# Reviewing nanobody replacements against a DUF1488 family protein

The target is a DUF1488 family protein from Rhodospirillales, possibly a single domain of it.

Target sequence: MPHQKVTAVLLRFLGEAGIYFPDRDAIRFTALSGGDALDCFVTRSALEVIGCSQSDRPAALIARFQQNRALIELAATVKYQRSPAGSVIALEAGDLQDLSQDLTRRLTPSRPGKTFDMEG

Starting nanobody, numbered sequentially along the chain: QVQLVESVGGLVQPGDSLRLSCAASGPNFQYLVTAWFRQVPGKEREFVSHITFDGKTNYADSVEGRFTISRDSAKRTVYLQMNTLAPEDTAAYYCAAITVTSREDGEPGVSLSWGQGTLVTVSS

A model of the two together, with the target as the first chain:
Amino acid sequence: MPHQKVTAVLLRFLGEAGIYFPDRDAIRFTALSGGDALDCFVTRSALEVIGCSQSDRPAALIARFQQNRALIELAATVKYQRSPAGSVIALEAGDLQDLSQDLTRRLTPSRPGKTFDMEG
Amino acid sequence: QVQLVESVGGLVQPGDSLRLSCAASGPNFQYLVTAWFRQVPGKEREFVSHITFDGKTNYADSVEGRFTISRDSAKRTVYLQMNTLAPEDTAAYYCAAITVTSREDGEPGVSLSWGQGTLVTVSS
Repeated sequence: MPHQKVTAVLLRFLGEAGIYFPDRDAIRFTALSGGDALDCFVTRSALEVIGCSQSDRPAALIARFQQNRALIELAATVKYQRSPAGSVIALEAGDLQDLSQDLTRRLTPSRPGKTFDMEG
Repeated sequence: QVQLVESVGGLVQPGDSLRLSCAASGPNFQYLVTAWFRQVPGKEREFVSHITFDGKTNYADSVEGRFTISRDSAKRTVYLQMNTLAPEDTAAYYCAAITVTSREDGEPGVSLSWGQGTLVTVSS
């Protein structure tokens, strides 16, 4: 049987601009799992993990979200894969830190083409 | 498809410093992890350092205290500052990166890219 590993599995993202939700102090965005909509949130504390220096106006949080959309969507996908129950995905600082740790474990060196010999 | 290009290395004397850069080009992407590796011909590729999207750094024991990895997010460039170079630091240095792209109607795209390598020679 073919071995196929897919880290991003079932979430699709609409690419909207994101909306600040004061009650959660977070940016809301939407994922789709098949035909089901999931509310996603990325908190201020999570956004601070990706380089925010404590700019805390909502417009700055939205800009940070937009600048880092691909990373945040990946984090939401990973969290969903670990806990698929429920209709809400809320990214906290720890979720991004866990993703960082997981990714560094997966970085594997590969050989450059014909540039260097590797021991046999 | 992300291309990584290392800066030109060089020939230096023991005790000298050298800064390498790794610049990425390509369509809309973000770094997840950037790493430096090095290889002496005939030996296994050796981890040197990495930096993650959240700014955490790690170093091989052989370079800790002498080398510093950093990034400039605005320039999409990662640097390796190499201080107190010694002949045993002579190697081809490779940049590697795991990157992610956002796809409007699909899943985030994750990929691994390598630079072509750059030679650093520390003469004795």

All structures and outcomes here come from prediction, and none reflects a measurement.

## Step 1: D54W

Our model estimates that D54W, in CDR2, greatly diminishes binding. The binder's Asp54 rests against target Val49 and hydrogen-bonds to Ser100. Tryptophan reaches further, adding target Leu96 and Gln97, but gives up that bond. The pose moves, and the binder's Val33 and Phe37 lose contacts. The large ring probably fits poorly where a short polar side chain sat. The starting nanobody remains the working design.

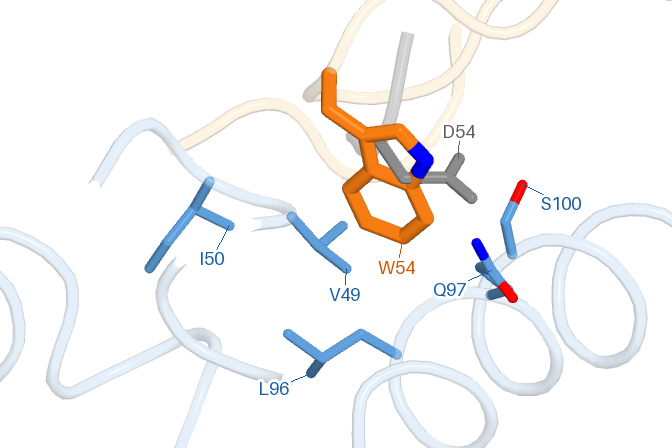
D54W near target Val49, Leu96, Gln97 and Ser100, with the old side chain gray, the new one orange and target residues blue. In every panel, a dashed line is a polar contact in that particular model; the text counts only contacts that most of the models share.

## Step 2: F53V, S102D and R103N

When F53V in CDR2 is modeled with S102D and R103N in CDR3, the complex is strongly destabilized. No reliable pose emerges, so only the old contacts can guide us. The binder's Phe53 sits among the target's helical Ile50, Leu71, Leu96, Leu99, Ser100 and Leu103, a mostly hydrophobic pocket that valine may be too small to fill. Binder Ser102 hydrogen-bonds to target Glu73, which an aspartate could repel, while binder Arg103 only grazes Phe13. The blame cannot be divided, and all three are dropped.

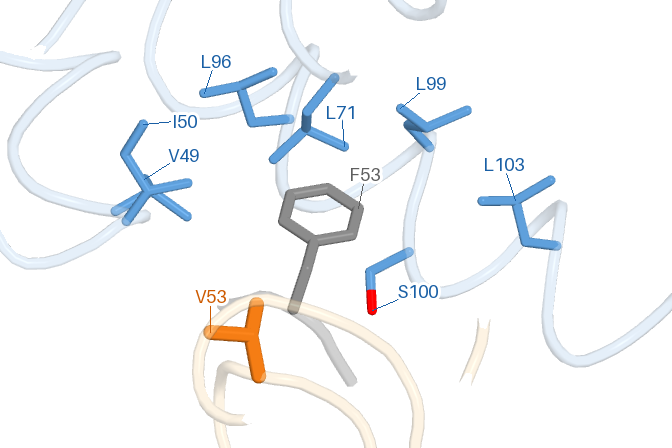
F53V with target Ile50, Leu71, Leu96, Leu99, Ser100 and Leu103.

## Step 3: T101R and S111E

In the variant with T101R and S111E, both in CDR3, predicted recognition of the target improves over the working design. The binder's Ser111 has no stable partner, whereas the longer glutamate hydrogen-bonds to target His3. Position 101 stays marginal: threonine brushes target Ala70, and arginine brushes Ala70 and Leu10. The pose shifts, costing binder Ser102 its bond to Glu73 and binder Pro108 its contacts with Phe13 and Glu73. The His3 bond is a plausible source of the gain, though neither replacement is tested alone. Both enter the working design.

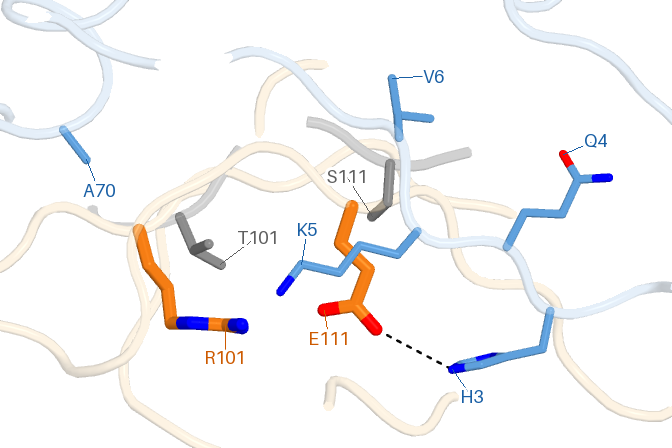
S111E and T101R with target His3, Gln4, Lys5, Val6 and Ala70.

## Step 4: G109D

G109D, in CDR3, is predicted to be roughly equivalent to the working design. The binder's glycine lies lightly against target Ala8 and Leu10, and aspartate finds no lasting partner. In a shifted pose, binder Ser102 regains Glu73 but leaves Arg69 and Ala70, while the neighboring part of CDR3 picks up target Leu10 and Phe13. These exchanges apparently cancel, and Gly109 stays.

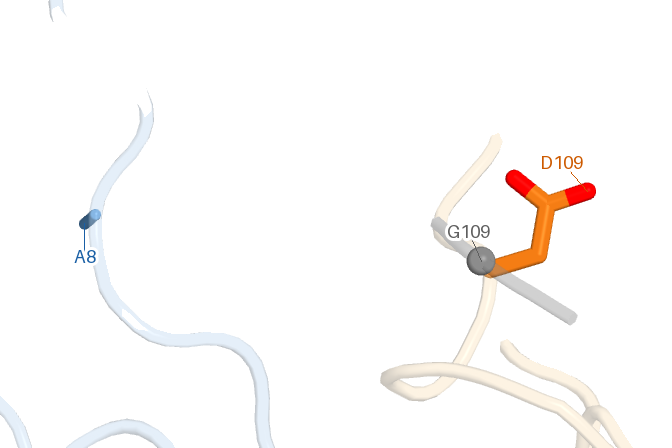
G109D beside target Ala8.

## Step 5: S113N

If S113N is engineered into the end of CDR3, the target is expected to find an essentially unchanged partner. Serine only skims target Pro2, His3 and Gln4, and asparagine makes no consistent contact. Little seems to be at stake in this polar swap, which is not kept.

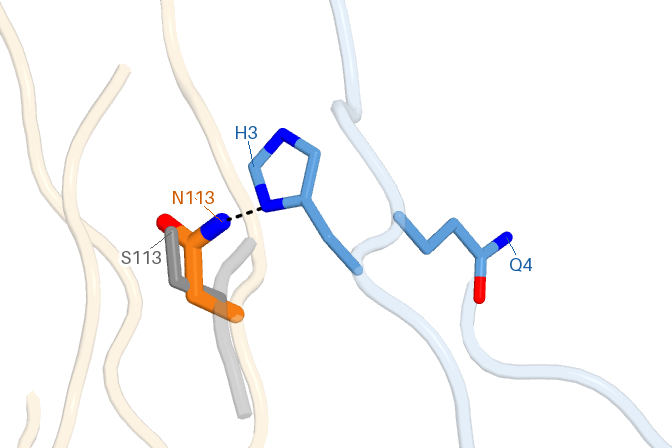
S113N beside target His3 and Gln4.

## Step 6: E104Y

Our model estimates that E104Y, in CDR3, leaves binding about the same. The binder's Glu104 forms a salt bridge with target Arg69, and tyrosine trades it for packing on Leu14. As the pose adjusts, binder Ser102 hydrogen-bonds to Glu73 and the backbone of Ala70, and binder Phe37 meets target Phe116. The salt bridge thus appears replaceable, but without a net gain Glu104 stays.

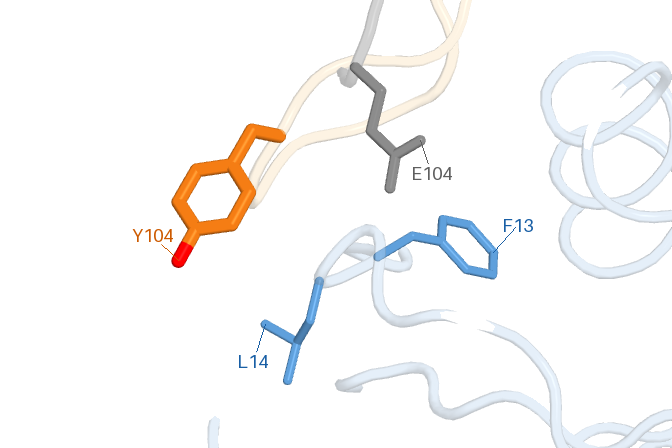
E104Y near target Phe13 and Leu14, with the old binder laid onto the new pose.

## Step 7: P108V

When P108V, in CDR3, is modeled, the complex is stabilized. In the working design, the binder's proline merely grazes target Leu10. Valine settles against Phe13, Glu73 and Leu74, the patch that proline occupied at the start. The loop also repositions: binder Gly106 forms a backbone-to-backbone hydrogen bond with target Phe13, Glu107 contacts Arg12, and Ser102 exchanges Arg69 and Ala70 for its bond to Glu73.

Valine is hydrophobic, favors an extended backbone and has the amide hydrogen that proline lacks, which may help the loop lie along the target. This single replacement earns the credit and joins the working design.

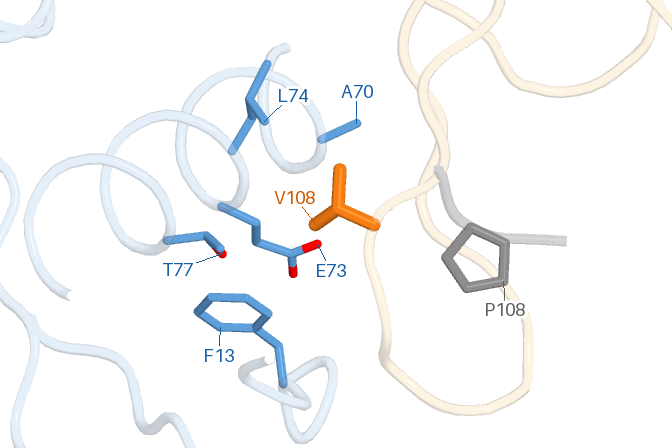
P108V with target Phe13, Ala70, Glu73 and Leu74, the old binder laid onto the new pose.

## Step 8: I98V and L112Q

In the variant with I98V and L112Q, both in CDR3, computed recognition is about equal to that of the working design. At binder position 98, the smaller valine keeps isoleucine's contact with target Leu107. At 112, leucine lies against target Thr115 and Phe116, while glutamine turns to Leu107. One contact is preserved and the other relocated, which may explain the tolerance. Neither replacement is kept.

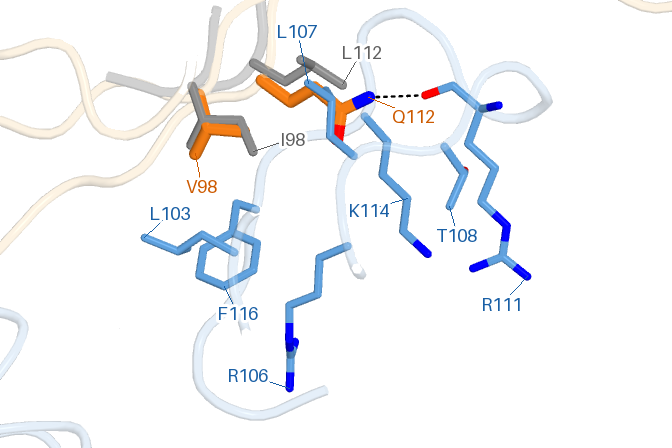
L112Q and I98V near target Leu103, Leu107, Thr108 and Phe116.

## Step 9: L32K, F53D and G109K

L32K in CDR1, F53D in CDR2 and G109K in CDR3 together give much weaker predicted binding than the working design. The binder's Leu32 lies on target Leu74 and Leu103, Phe53 fills its pocket, and Gly109 only brushes target Glu119. None of the three new residues holds a contact. The pose moves, and binder Gln30 loses its bonds to Asn68 and the backbone of Leu71. Burying charge among leucines is costly, so positions 32 and 53 are the likely causes, although neither is isolated. The set is discarded.

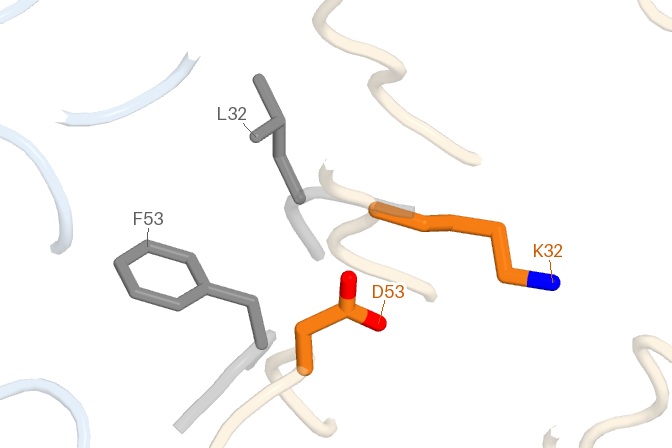
F53D and L32K, with the old binder laid onto the new pose and no target residue close enough to draw.

## Step 10: F53K and R103D

If F53K in CDR2 and R103D in CDR3 are engineered into this binder, the target is expected to find a far looser partner. The variant has no dependable pose. Lysine puts a charge where the binder's Phe53 meets target isoleucine and leucines, and aspartate cannot donate the hydrogen bond that binder Arg103 now makes to the backbone of target Gly120. Valine, aspartate and lysine at 53 all accompany large predicted losses. That points to a need for hydrophobic bulk, though each comes with other replacements. The working design stands.

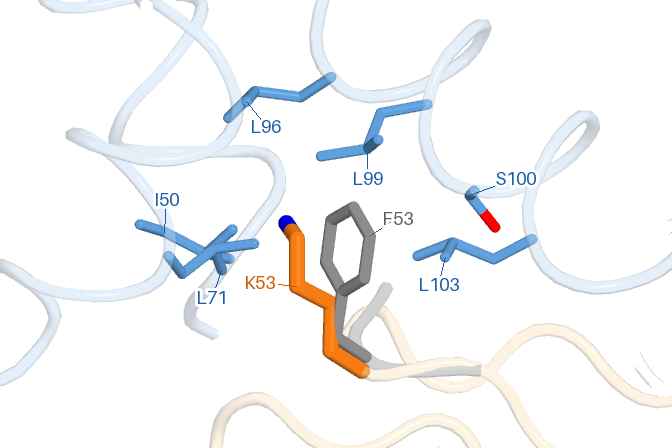
F53K, laid onto the earlier pose, with target Ile50, Leu71, Leu96, Leu99, Ser100 and Leu103.

## Step 11: Q30V

Our model estimates that Q30V, in CDR1, hardly changes binding. The binder's glutamine hydrogen-bonds to target Asn68 and the backbones of Ala70 and Leu71. Valine instead packs against Asn68 and Leu71, while binder Phe37 and Val108 each lose a contact. Nonpolar packing may compensate for the missing bonds, but Gln30 is retained.

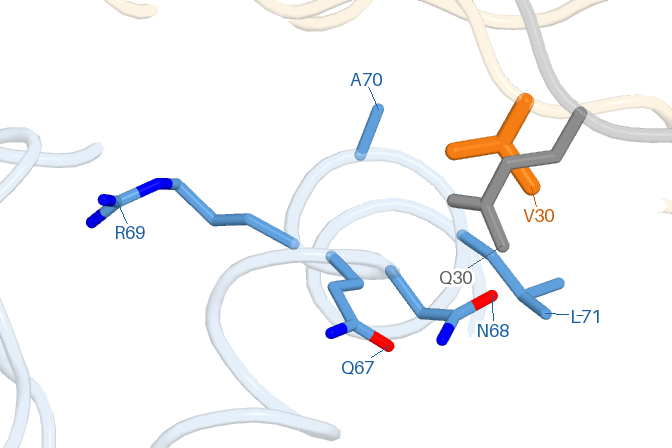
Q30V beside target Gln67, Asn68, Arg69, Ala70 and Leu71.

## Step 12: Y31I, E107Y and G109E

When Y31I in CDR1 is modeled with E107Y and G109E in CDR3, the complex is stabilized. Binder position 31 has no persistent contact before or after. At 107, glutamate touches target Leu10 and Arg12, whereas tyrosine spreads across Thr7, Val9, Leu11 and Arg12. At 109, glycine's faint contact gives way to a glutamate that lies against target Lys5 and hydrogen-bonds to Thr7. In the shifted pose, the binder's framework Arg45 and Phe47 reach target Met1 and Pro109, and binder Leu32 moves from Leu74 to Leu71.

A broad ring and a long acidic side chain plausibly suit this N-terminal stretch, with its mix of nonpolar and basic residues. Their separate contributions are unknown, and all three replacements pass into the working design.

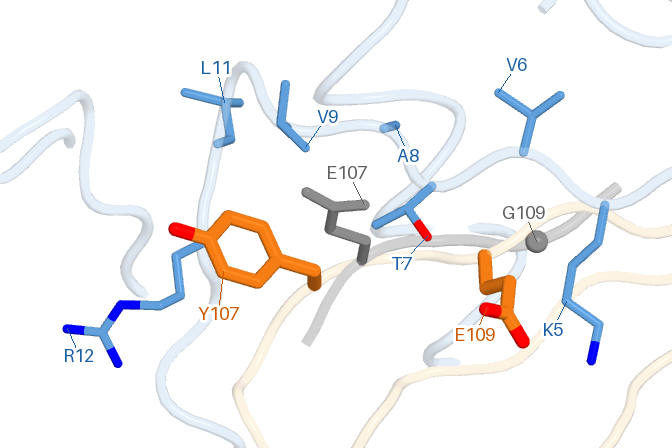
E107Y and G109E along target Lys5, Thr7, Val9, Leu11 and Arg12.

## Step 13: V110P

In the V110P variant, predicted recognition roughly matches the working design. The binder's Val110, in CDR3, pairs its backbone with target Val6 and rests on Leu74. Proline loses both and meets target Phe116 and Met118 instead. The pose shifts, and binder Tyr107 and Val108 gain contacts while Arg103 loses its bond to Thr7. The new packing may offset the losses. Val110 stays.

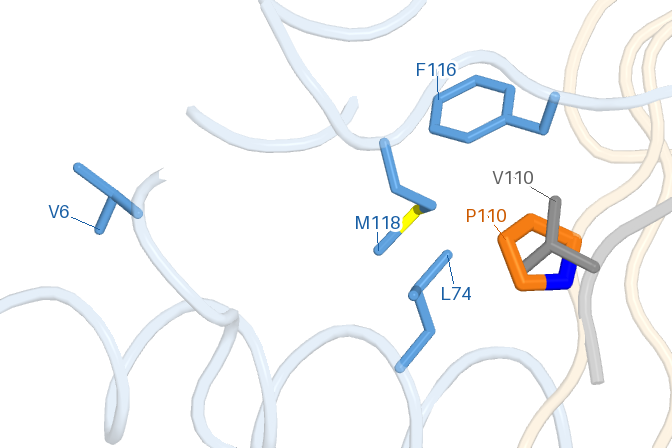
V110P with target Val6, Leu74, Phe116 and Met118.

## Step 14: R101L

R101L, in CDR3, is computed to be about equivalent to the working design. Both side chains only brush target Ala70, and binder Gln30 loses its packing on Leu71. Arginine's charge seems unimportant here, which hints that S111E mattered more in step 3. Arg101 remains.

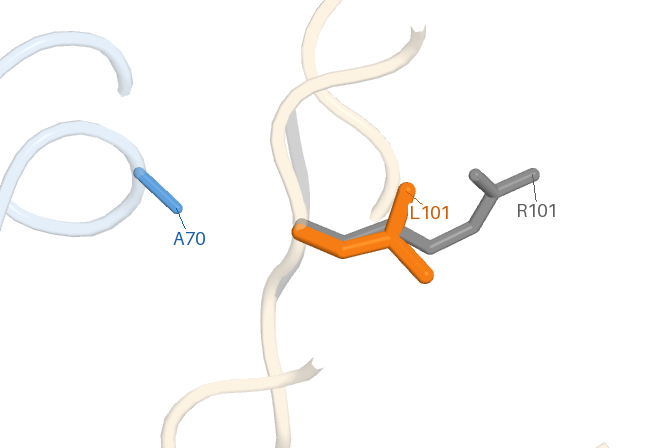
R101L beside target Ala70.

## Step 15: R103K

If R103K is engineered into CDR3, the target is expected to find much the same partner. The binder's arginine hydrogen-bonds to target Thr7, which lysine scarcely reaches. Binder Tyr94 gains target Met1, while Gln30 and Phe47 lose some packing. The Thr7 bond appears dispensable, at least with the charge preserved, and the replacement is not kept.

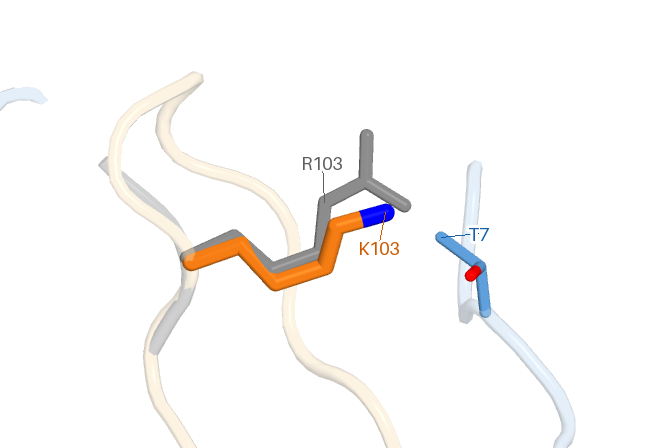
R103K beside target Thr7.

## The resulting design

The best design is the one from step 12, carrying Y31I, T101R, E107Y, P108V, G109E and S111E. It is predicted to bind far better than the start, with a confidently modeled interface.

Final sequence: QVQLVESVGGLVQPGDSLRLSCAASGPNFQILVTAWFRQVPGKEREFVSHITFDGKTNYADSVEGRFTISRDSAKRTVYLQMNTLAPEDTAAYYCAAITVRSREDGYVEVELSWGQGTLVTVSS

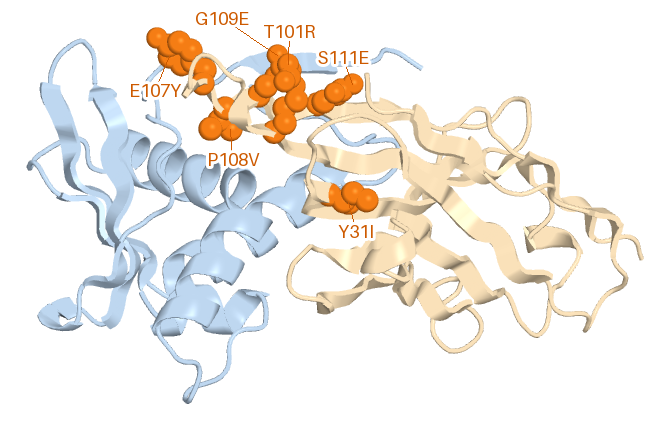
The final complex, with the target pale blue, the binder pale orange and side chains that differ from the start as orange spheres.

## What the predictions favor

On the target's helices, the predictions favor a large hydrophobic residue at binder position 53, with phenylalanine the only one shown to fit. Leu32, Val33, Ile98 and Val100 extend the nonpolar cover over target Leu71, Leu74, Leu103 and Leu107. Short polar side chains at binder positions 52 and 54 bond to target Ser100.

Along the target's N-terminal stretch, they favor an extended CDR3. Binder positions 106, 108, 110 and 112 make backbone bonds to target Phe13, Ala8, Val6 and Gln4. The preferred side chains are tyrosine at 107, valine at 108, and glutamates at 109 and 111 facing target Lys5 and His3, though only the valine is tested alone.

Binder positions 30, 101, 103, 104, 110 and 113 each tolerate the single replacement tried. The predictions argue against tryptophan at 54 and, on the evidence of combined replacements, against charge at 32 or a small or charged residue at 53.